Mutational analysis of a nanobody designed against a winged helix-turn-helix regulator

The starting design is a 118-residue nanobody that rests on its target with all three CDR loops and one face of its framework. The target is a winged helix-turn-helix transcriptional regulator from a Phycisphaeraceae bacterium, possibly a single domain of it. All structures and outcomes here are predicted by a model, and none has been measured.

Target sequence: MTIDRETDDAPDRPDGDHVIPEMLALSDPVHRRLLMRLSLGSATADTLAALVGLELSEVQRGLEHLVEIRLVVRQREGVGHEMFYDLDPRAAFTPDGEFTRIVIRCDNGMLSEIELRVLTAEWM

Starting nanobody: QVQLVETGGGLVQPGGSLKLSCAASGSISSIYRMGWYRQAPGKQRELVATMHSTGYAYSEDSVKGRFTISRDNAKNTVYLQMNSLKPEDTAVYYCNARVEDPDYDGYWGQGTQVTVSS

In silico complex, binder last:
């Protein structure tokens, strides 16, 4: 009686090798449009909905997720007393000509940073 | 750690011009975006224009063609040239700086009043 289940079928990935939340978020067209617009400056959810042409509820859900994974922050109220959203400080989206350089620092994980260069028009 | 000082606001007639300045000081090497926001009475604060450290400039459609953001890197200062001013441009204008430091949300100036009135 032979059991030939080779350990070659064992996961090739180490423990913790799973979907990277930041990369999954960047694959979503709604998240891309929100992040690219926020790279230009902070905004309220109402303003974002108008600018990207989405329902407010869909924008709010996208923002909530992006806050949860720390790509977006809610700014504290100050003068004006509105809730603004902006990129999390660990995430830099820096337009340069036709491209946007994206750097996301992942300080305490297995990955130290994510760096991408994308065509700005394709992500807006 | 970053201080922003706004100047250049004032009273001007419709069709006139003003130039706002925002000088940054302190720990400025980490600033990657500076910009102007405005808030009129009874309205939400809104983005006007931004300048990224790469030199990329952006202006909202409502001011595009009339307002121009520019930068003097030697002085760590951004400017907002405001031409063809209209009464609806009346607001307090705020400078904002965003930094790459993960412990900071960004920095705001005190604001400077721009009033466009006959």
């Amino acid at each position: 009686m032979t059991i030939d289940r080779e350990t070659d079928d064992a996961p090739d990935r180490p423990d913790g090798d799973h979907v990277i939340p930041e990369m999954l978020a960047l694959s979503d067209p709604v998240h891309r449009r929100l992040l690219m617009r926020l790279s230009l400056g902070s905004a309220t959810a109402d303003t974002l909905a108008a600018l990207v042409g989405l329902e407010l509820s869909e924008v709010q859900r996208g923002l909530e997720h992006l806050v949860e994974i720390r790509l977006v922050v809610r700014q504290r109220e100050g003068v004006g007393h509105e809730m603004f959203y902006d990129l999390d400080p660990r995430a830099a989206f820096t337009p340069d000509g036709e491209f946007t350089r994206i750097v996301i620092r992942c300080d305490n994980g297995m990955l130290s940073e994510i760096e991408l260069r994308v065509l700005t028009a394709e992500w807006m | 750690q970053v201080q922003l000082v706004e100047t250049g606001g004032g009273l001007v007639q419709p069709g006139g011009s003003l130039k706002l300045s925002c000088a940054a000081s302190g720990s400025i090497s980490s600033i990657y975006r500076m910009g102007w926001y405005r808030q009129a009475p009874g309205k939400q604060r809104e983005l006007v224009a931004t300048m990224h450290s790469t030199g990329y400039a952006y202006s909202e459609d409502s001011v595009k063609g009339r307002f121009t953001i520019s930068r003097d890197n030697a002085k760590n200062t951004v400017y907002l040239q405001m031409n063809s001013l209209k009464p609806e441009d009346t607001a307090v204008y705020y400078c904002n700086a965003r930094v790459e430091d993960p412990d900071y949300d960004g920095y705001w100036g005190q604001g400077t009043q721009v009033t466009v009135s006959s």

Residues are numbered sequentially along each chain, not by an antibody scheme. Binder Arg33 and Arg98 form salt bridges with target Asp86, and CDR2 lies across target Leu40 and the stretch from Thr94 to Asp96. The framework reaches target Arg37, Gly41, Ser42, Thr44, Glu82 and Phe84. Each trial applies mutations to the best binder so far, called the template, and is compared with it.

Trial 1 changes Tyr32 to Lys, Arg33 to Leu and Asp101 to Gln. Tyr32 and Asp101 only graze the target, while Arg33 pairs with target Asp86 and hydrogen-bonds to the backbone of target Leu38 and Ser39. The variant is far less likely to bind, by the model, and cannot be placed reliably. Leucine can make none of the arginine's polar contacts, a plausible cause, although the other mutations may contribute.

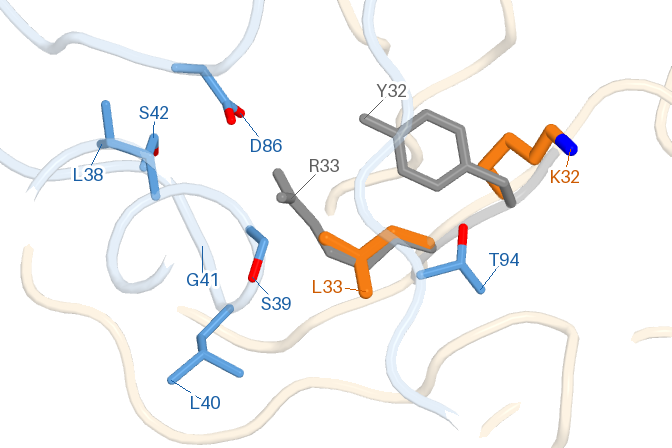
Arg33 to Leu and Tyr32 to Lys, overlaid on the template's pose near target Leu38, Ser39 and Asp86, with old side chains gray, new ones orange and target residues blue. These views use one predicted model apiece and draw its polar contacts as dashes; the text goes by what most predictions agree on, which may be fewer bonds.

Trial 2 changes Tyr32 to Trp and Arg98 to Lys. The tyrosine brushes target Leu87, Ala91 and Thr94, and the arginine engages target Asp86 and the Leu87 backbone. Predicted affinity is higher, and this variant becomes the template. Lys98 preserves the arginine's contacts, while Trp32 settles against target Leu87, Ala92 and Phe93. The larger ring probably covers this hydrophobic patch better, though its effect is not isolated.

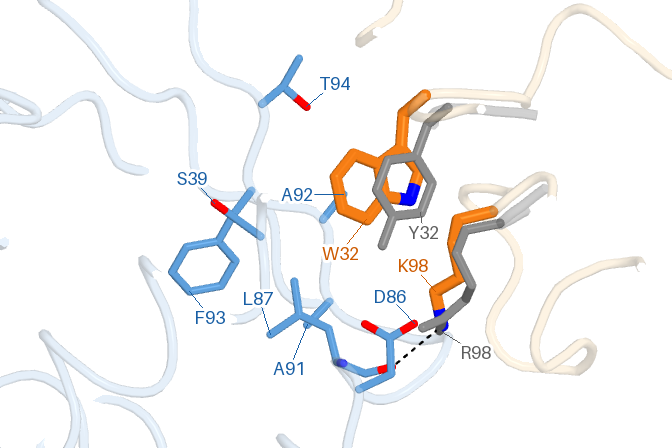
Arg98 to Lys and Tyr32 to Trp, with target Asp86, Leu87, Ala92 and Phe93.

Trial 3 changes Tyr58 to Phe, Glu100 to Gln and Tyr104 to Trp. Tyr58 lies on target Leu40, Glu100 touches target Ala92 and pairs with target Arg101 and Arg105, and Tyr104 skims target Pro89. The variant comes out ahead in the prediction, and all three mutations carry forward. The aromatic contacts hardly change, but Gln100 trades the salt bridges for hydrogen bonds to the backbone of target Arg90 and Val103. A neutral amide can donate such bonds where a carboxylate cannot, which may contribute to the gain.

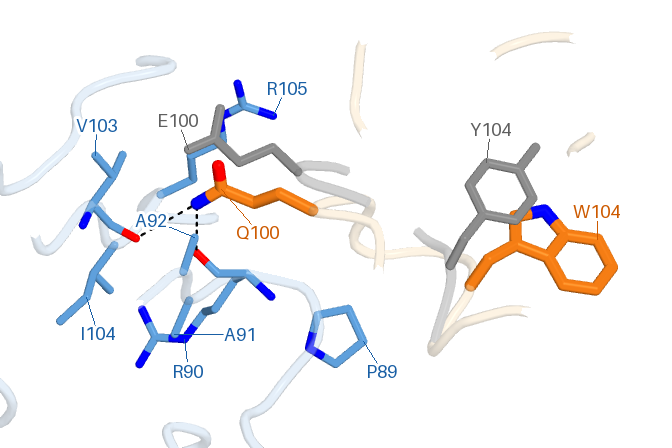
Glu100 to Gln and Tyr104 to Trp, with target Pro89, Arg90, Val103 and Arg105.

Trial 4 changes Trp32 to Phe and Asp105 to Asn. The tryptophan covers target Leu87, Ala92 and Phe93, and the aspartate rests on target Pro89. Predicted affinity falls, so the template stands. Phe32 retains only Ala92, and Asn105 makes only glancing contact. The smaller ring seems unable to span the patch, as with the original tyrosine.

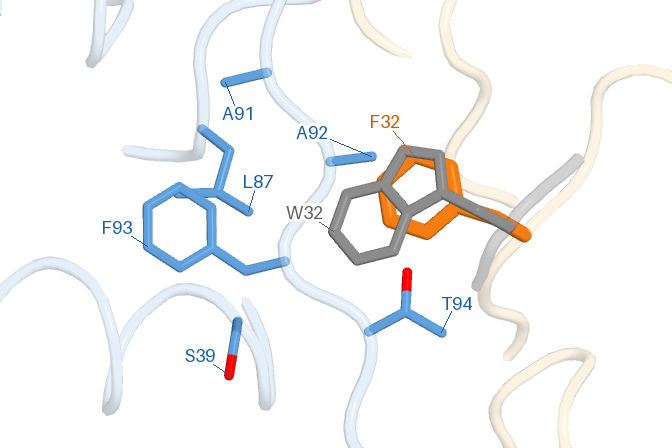
Trp32 to Phe, with target Leu87, Ala92 and Phe93.

Trial 5 changes Gln100 to Trp and Asp101 to Tyr. Gln100 bonds to the backbone of target Arg90 and Val103, and Asp101 shares a main-chain hydrogen bond with target Pro89. This pair comes out behind in the prediction. Trp100 touches target Ala92 and Tyr101 touches target Arg105, but those hydrogen bonds are gone. Two bulky rings may keep CDR3 from seating closely.

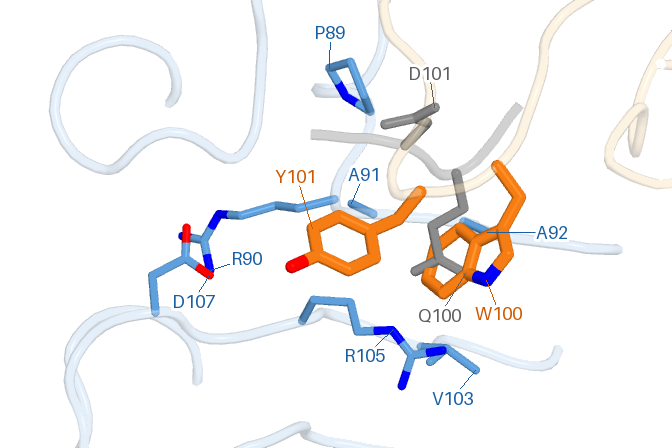
Gln100 to Trp and Asp101 to Tyr, with target Pro89, Arg90, Ala92 and Arg105.

Trial 6 changes Thr54 to Arg and Tyr56 to Trp. Thr54 bonds to the backbone of target Pro95 and touches target Thr94 and Asp96, while Tyr56 leans on Pro95. By the model, binding is much less likely, and no dependable pose emerges. Both replacements are larger and may crowd this turn of the target.

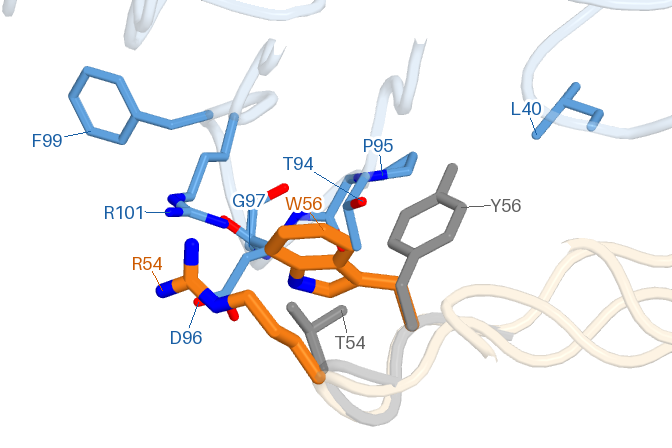
Thr54 to Arg and Tyr56 to Trp, overlaid on the template's pose near target Thr94, Pro95 and Asp96.

Trial 7 changes Arg33 to Glu, Ser53 to Gly and Tyr56 to Ile. Arg33 holds target Asp86 and the Leu38 and Ser39 backbone, Ser53 grazes target Thr94, and Tyr56 contacts target Pro95. The variant falls far behind in the prediction, with its placement uncertain. Glutamate would put a negative charge beside target Asp86, and this second loss of Arg33 fits a need for it, without excluding the CDR2 mutations.

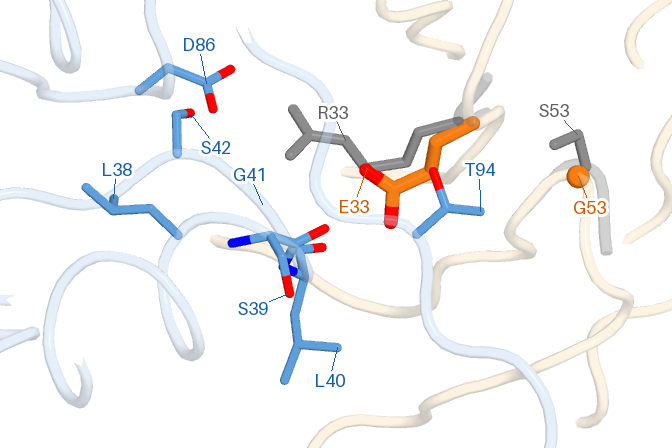
Arg33 to Glu and Ser53 to Gly, overlaid on the template's pose near target Ser39, Asp86 and Thr94.

Trial 8 changes Thr54 to Val and Tyr56 to Leu, both at the turn around target Pro95, where the threonine bonds to the backbone. Predicted affinity is much lower. Leu56 still touches Pro95, but Val54 keeps only target Thr94, and binder His52 loses that residue. Valine has threonine's shape without its hydroxyl, so the missing hydrogen bond is a likely contributor.

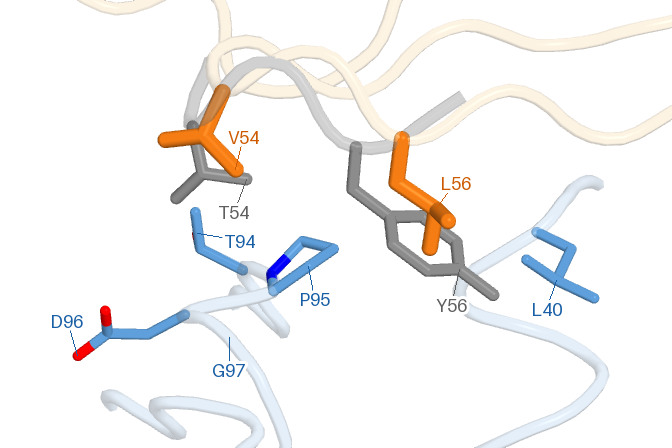
Thr54 to Val and Tyr56 to Leu, with target Thr94, Pro95 and Asp96.

Trial 9 changes His52 to Phe and Tyr56 to Met. His52 bonds to the backbone of target Ser39 and sits among target Leu40, Thr94 and Pro95, the last of which Tyr56 also touches. The variant is more likely to bind, by the model, and becomes the template. Phe52 gives up the hydrogen bond but fits against all of those residues, and Met56 stays on Pro95. A nonpolar ring may suit this largely hydrophobic site, though the credit cannot be divided.

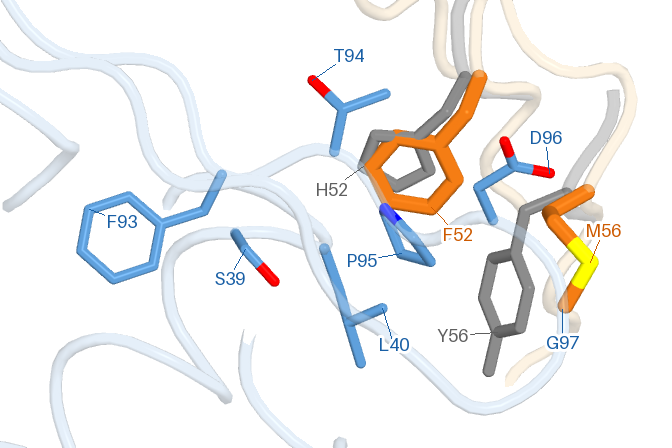
His52 to Phe and Tyr56 to Met, with target Ser39, Leu40, Thr94 and Pro95.

Trial 10 changes Phe52 to His, Thr54 to Asn and Lys98 to Gln. Phe52 sits between target Leu40 and Pro95, Thr54 bonds to the Pro95 backbone, and Lys98 pairs with target Asp86. Predicted affinity drops sharply, and the model finds no trustworthy pose. Earlier templates tolerate His52, so suspicion falls more on losing the threonine and the positive charge.

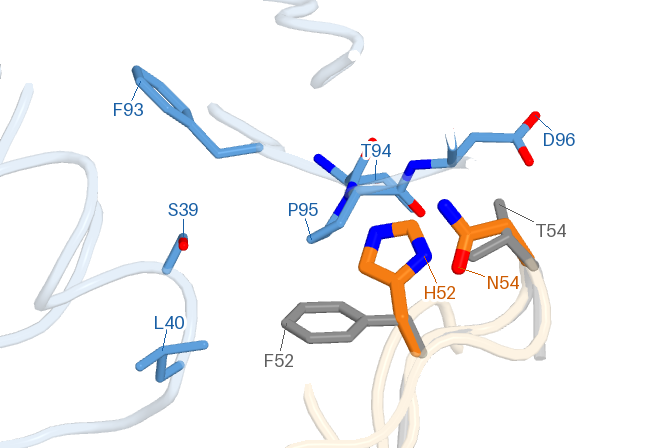
Phe52 to His and Thr54 to Asn, overlaid on the template's pose near target Leu40, Pro95 and Asp96.

Trial 11 changes Lys98 to Arg and Gln100 to Ile. The lysine engages target Asp86 and Leu87, and the glutamine bonds to the backbone of target Arg90 and Val103. The prediction is essentially level, and the template is kept. Arg98 maintains the salt bridge and adds a bond to the target Asp88 backbone, while Ile100 lies against target Arg90, Ala92, Val103 and Arg105. These contacts may offset the lost glutamine bonds.

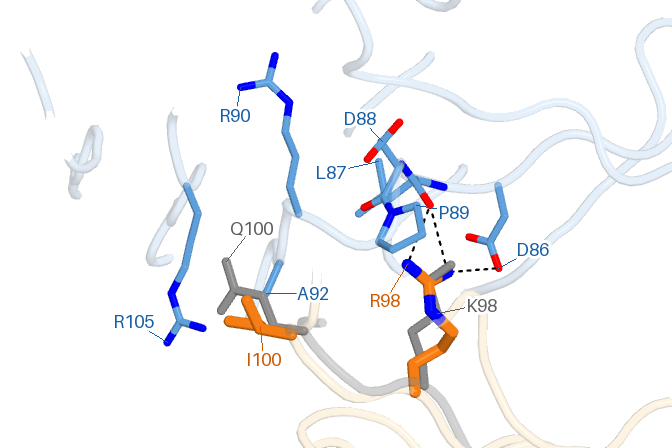
Gln100 to Ile and Lys98 to Arg, with target Asp86, Asp88, Arg90 and Arg105.

Trial 12 changes Phe52 to Tyr and Lys98 to Leu. The ring contacts target Ser39, Leu40, Thr94 and Pro95, and the lysine pairs with target Asp86. The variant is less likely to bind, by the model. The binder shifts, leaving Tyr52 with just a bond to the Ser39 backbone, Leu98 with no salt bridge, and Trp32 off its hydrophobic patch. Either the added hydroxyl or the lost charge could drive the movement.

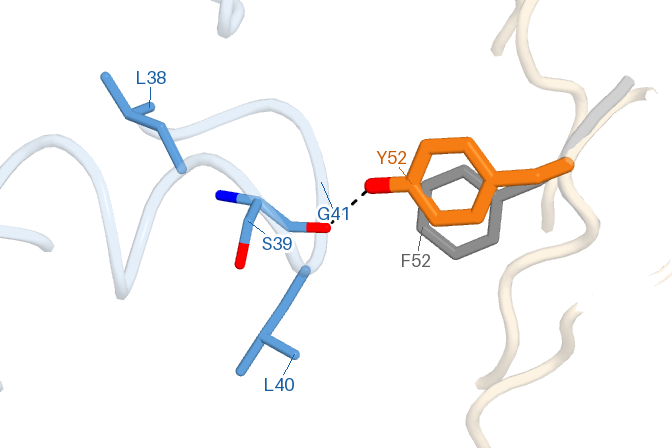
Phe52 to Tyr, with the old binder overlaid on the new pose near target Ser39 and Leu40.

Trial 13 changes Phe52 to Pro and Gln100 to Arg. Phe52 spans target Leu40 and Pro95, and Gln100 lies against target Arg90 and Arg105. The pair comes out far behind in the prediction and yields no reliable pose. Proline removes the aromatic ring and may distort CDR2, while Arg100 would bring positive charge to an already basic patch.

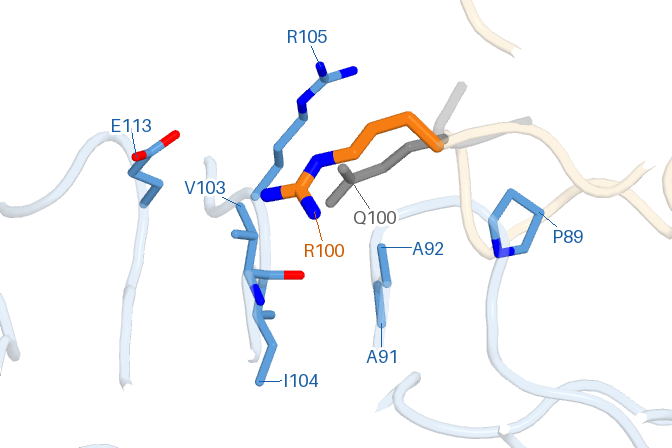
Gln100 to Arg, overlaid on the template's pose near target Ala92, Val103 and Arg105.

Trial 14 changes Phe52 to Leu and Trp104 to Leu. Phe52 contacts target Ser39, Leu40, Thr94 and Pro95, whereas Trp104 only skims target Pro89. Predicted affinity is far lower. Leu52 reaches only Pro95, and binder Trp32 loses target Phe93. Hydrophobicity alone seems insufficient at position 52, although Trp104 could also support the shape of CDR3.

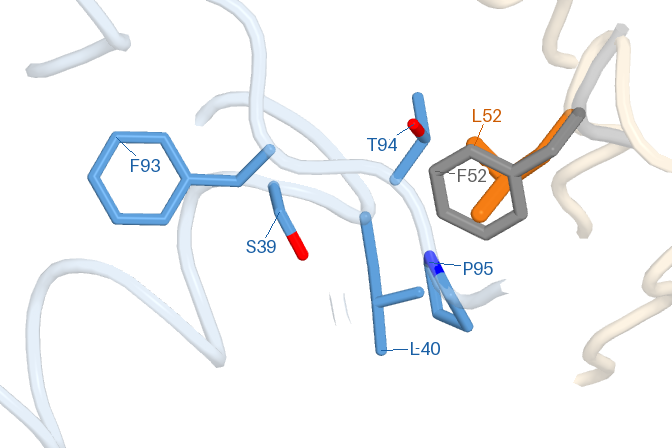
Phe52 to Leu, with target Ser39, Leu40, Thr94 and Pro95.

Trial 15 changes Phe52 to Ala, Lys98 to Arg and Asp101 to Tyr. The old residues engage the target's Leu40 and Pro95 site, Asp86 and the Pro89 backbone, respectively. Binding becomes much less likely, by the model. Ala52 touches only target Pro95, Tyr101 finds no lasting contact, and Arg98 keeps the salt bridge. Since arginine is tolerated at 98 elsewhere, the other two mutations are the likelier causes.

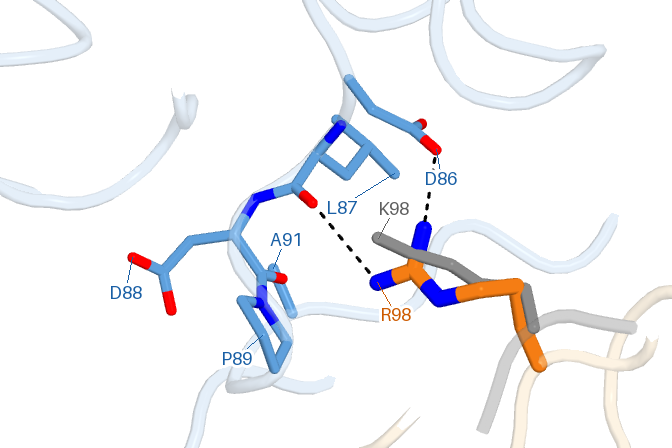
Lys98 to Arg, with target Asp86, Leu87 and Asp88.

The best design is the template from trial 9, which carries Trp32, Phe52, Met56, Phe58, Lys98, Gln100 and Trp104. Its predicted affinity is far higher than that of the start, and the model is confident in its interface.

Final nanobody: QVQLVETGGGLVQPGGSLKLSCAASGSISSIWRMGWYRQAPGKQRELVATMFSTGMAFSEDSVKGRFTISRDNAKNTVYLQMNSLKPEDTAVYYCNAKVQDPDWDGYWGQGTQVTVSS

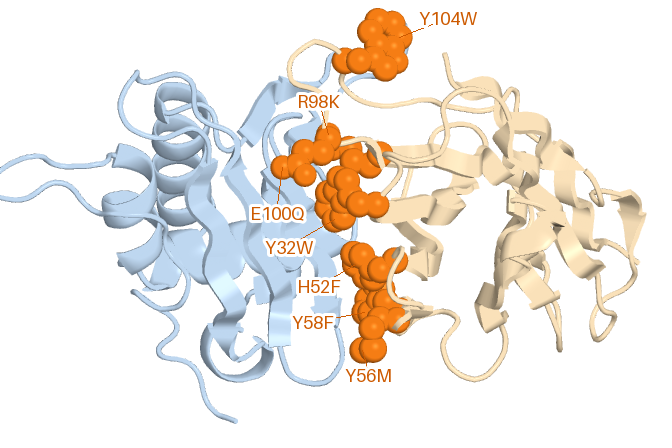
The final complex, with the target pale blue, the binder pale orange and side chains that differ from the start as orange spheres.

The predictions favor a binder that meets target Asp86 with positive charge, from Arg33 and from Lys or Arg at 98, and that places flat rings on two nonpolar sites. These are Trp32 on target Leu87, Ala92 and Phe93, and Phe52 between target Leu40 and Pro95. Beside Pro95, they favor Thr54 for its hydrogen bond and Met or Tyr at 56. Position 100 accommodates Gln or Ile, and the untested framework contacts persist around target Arg37, Gly41 and Phe84. Because mutations are always tested in groups, the cautions are inferences: avoid removing the charge at 33 or 98, shrinking Trp32, replacing Thr54, putting Tyr or a nonaromatic residue at 52, or introducing Trp or Arg at 100 or Tyr at 101.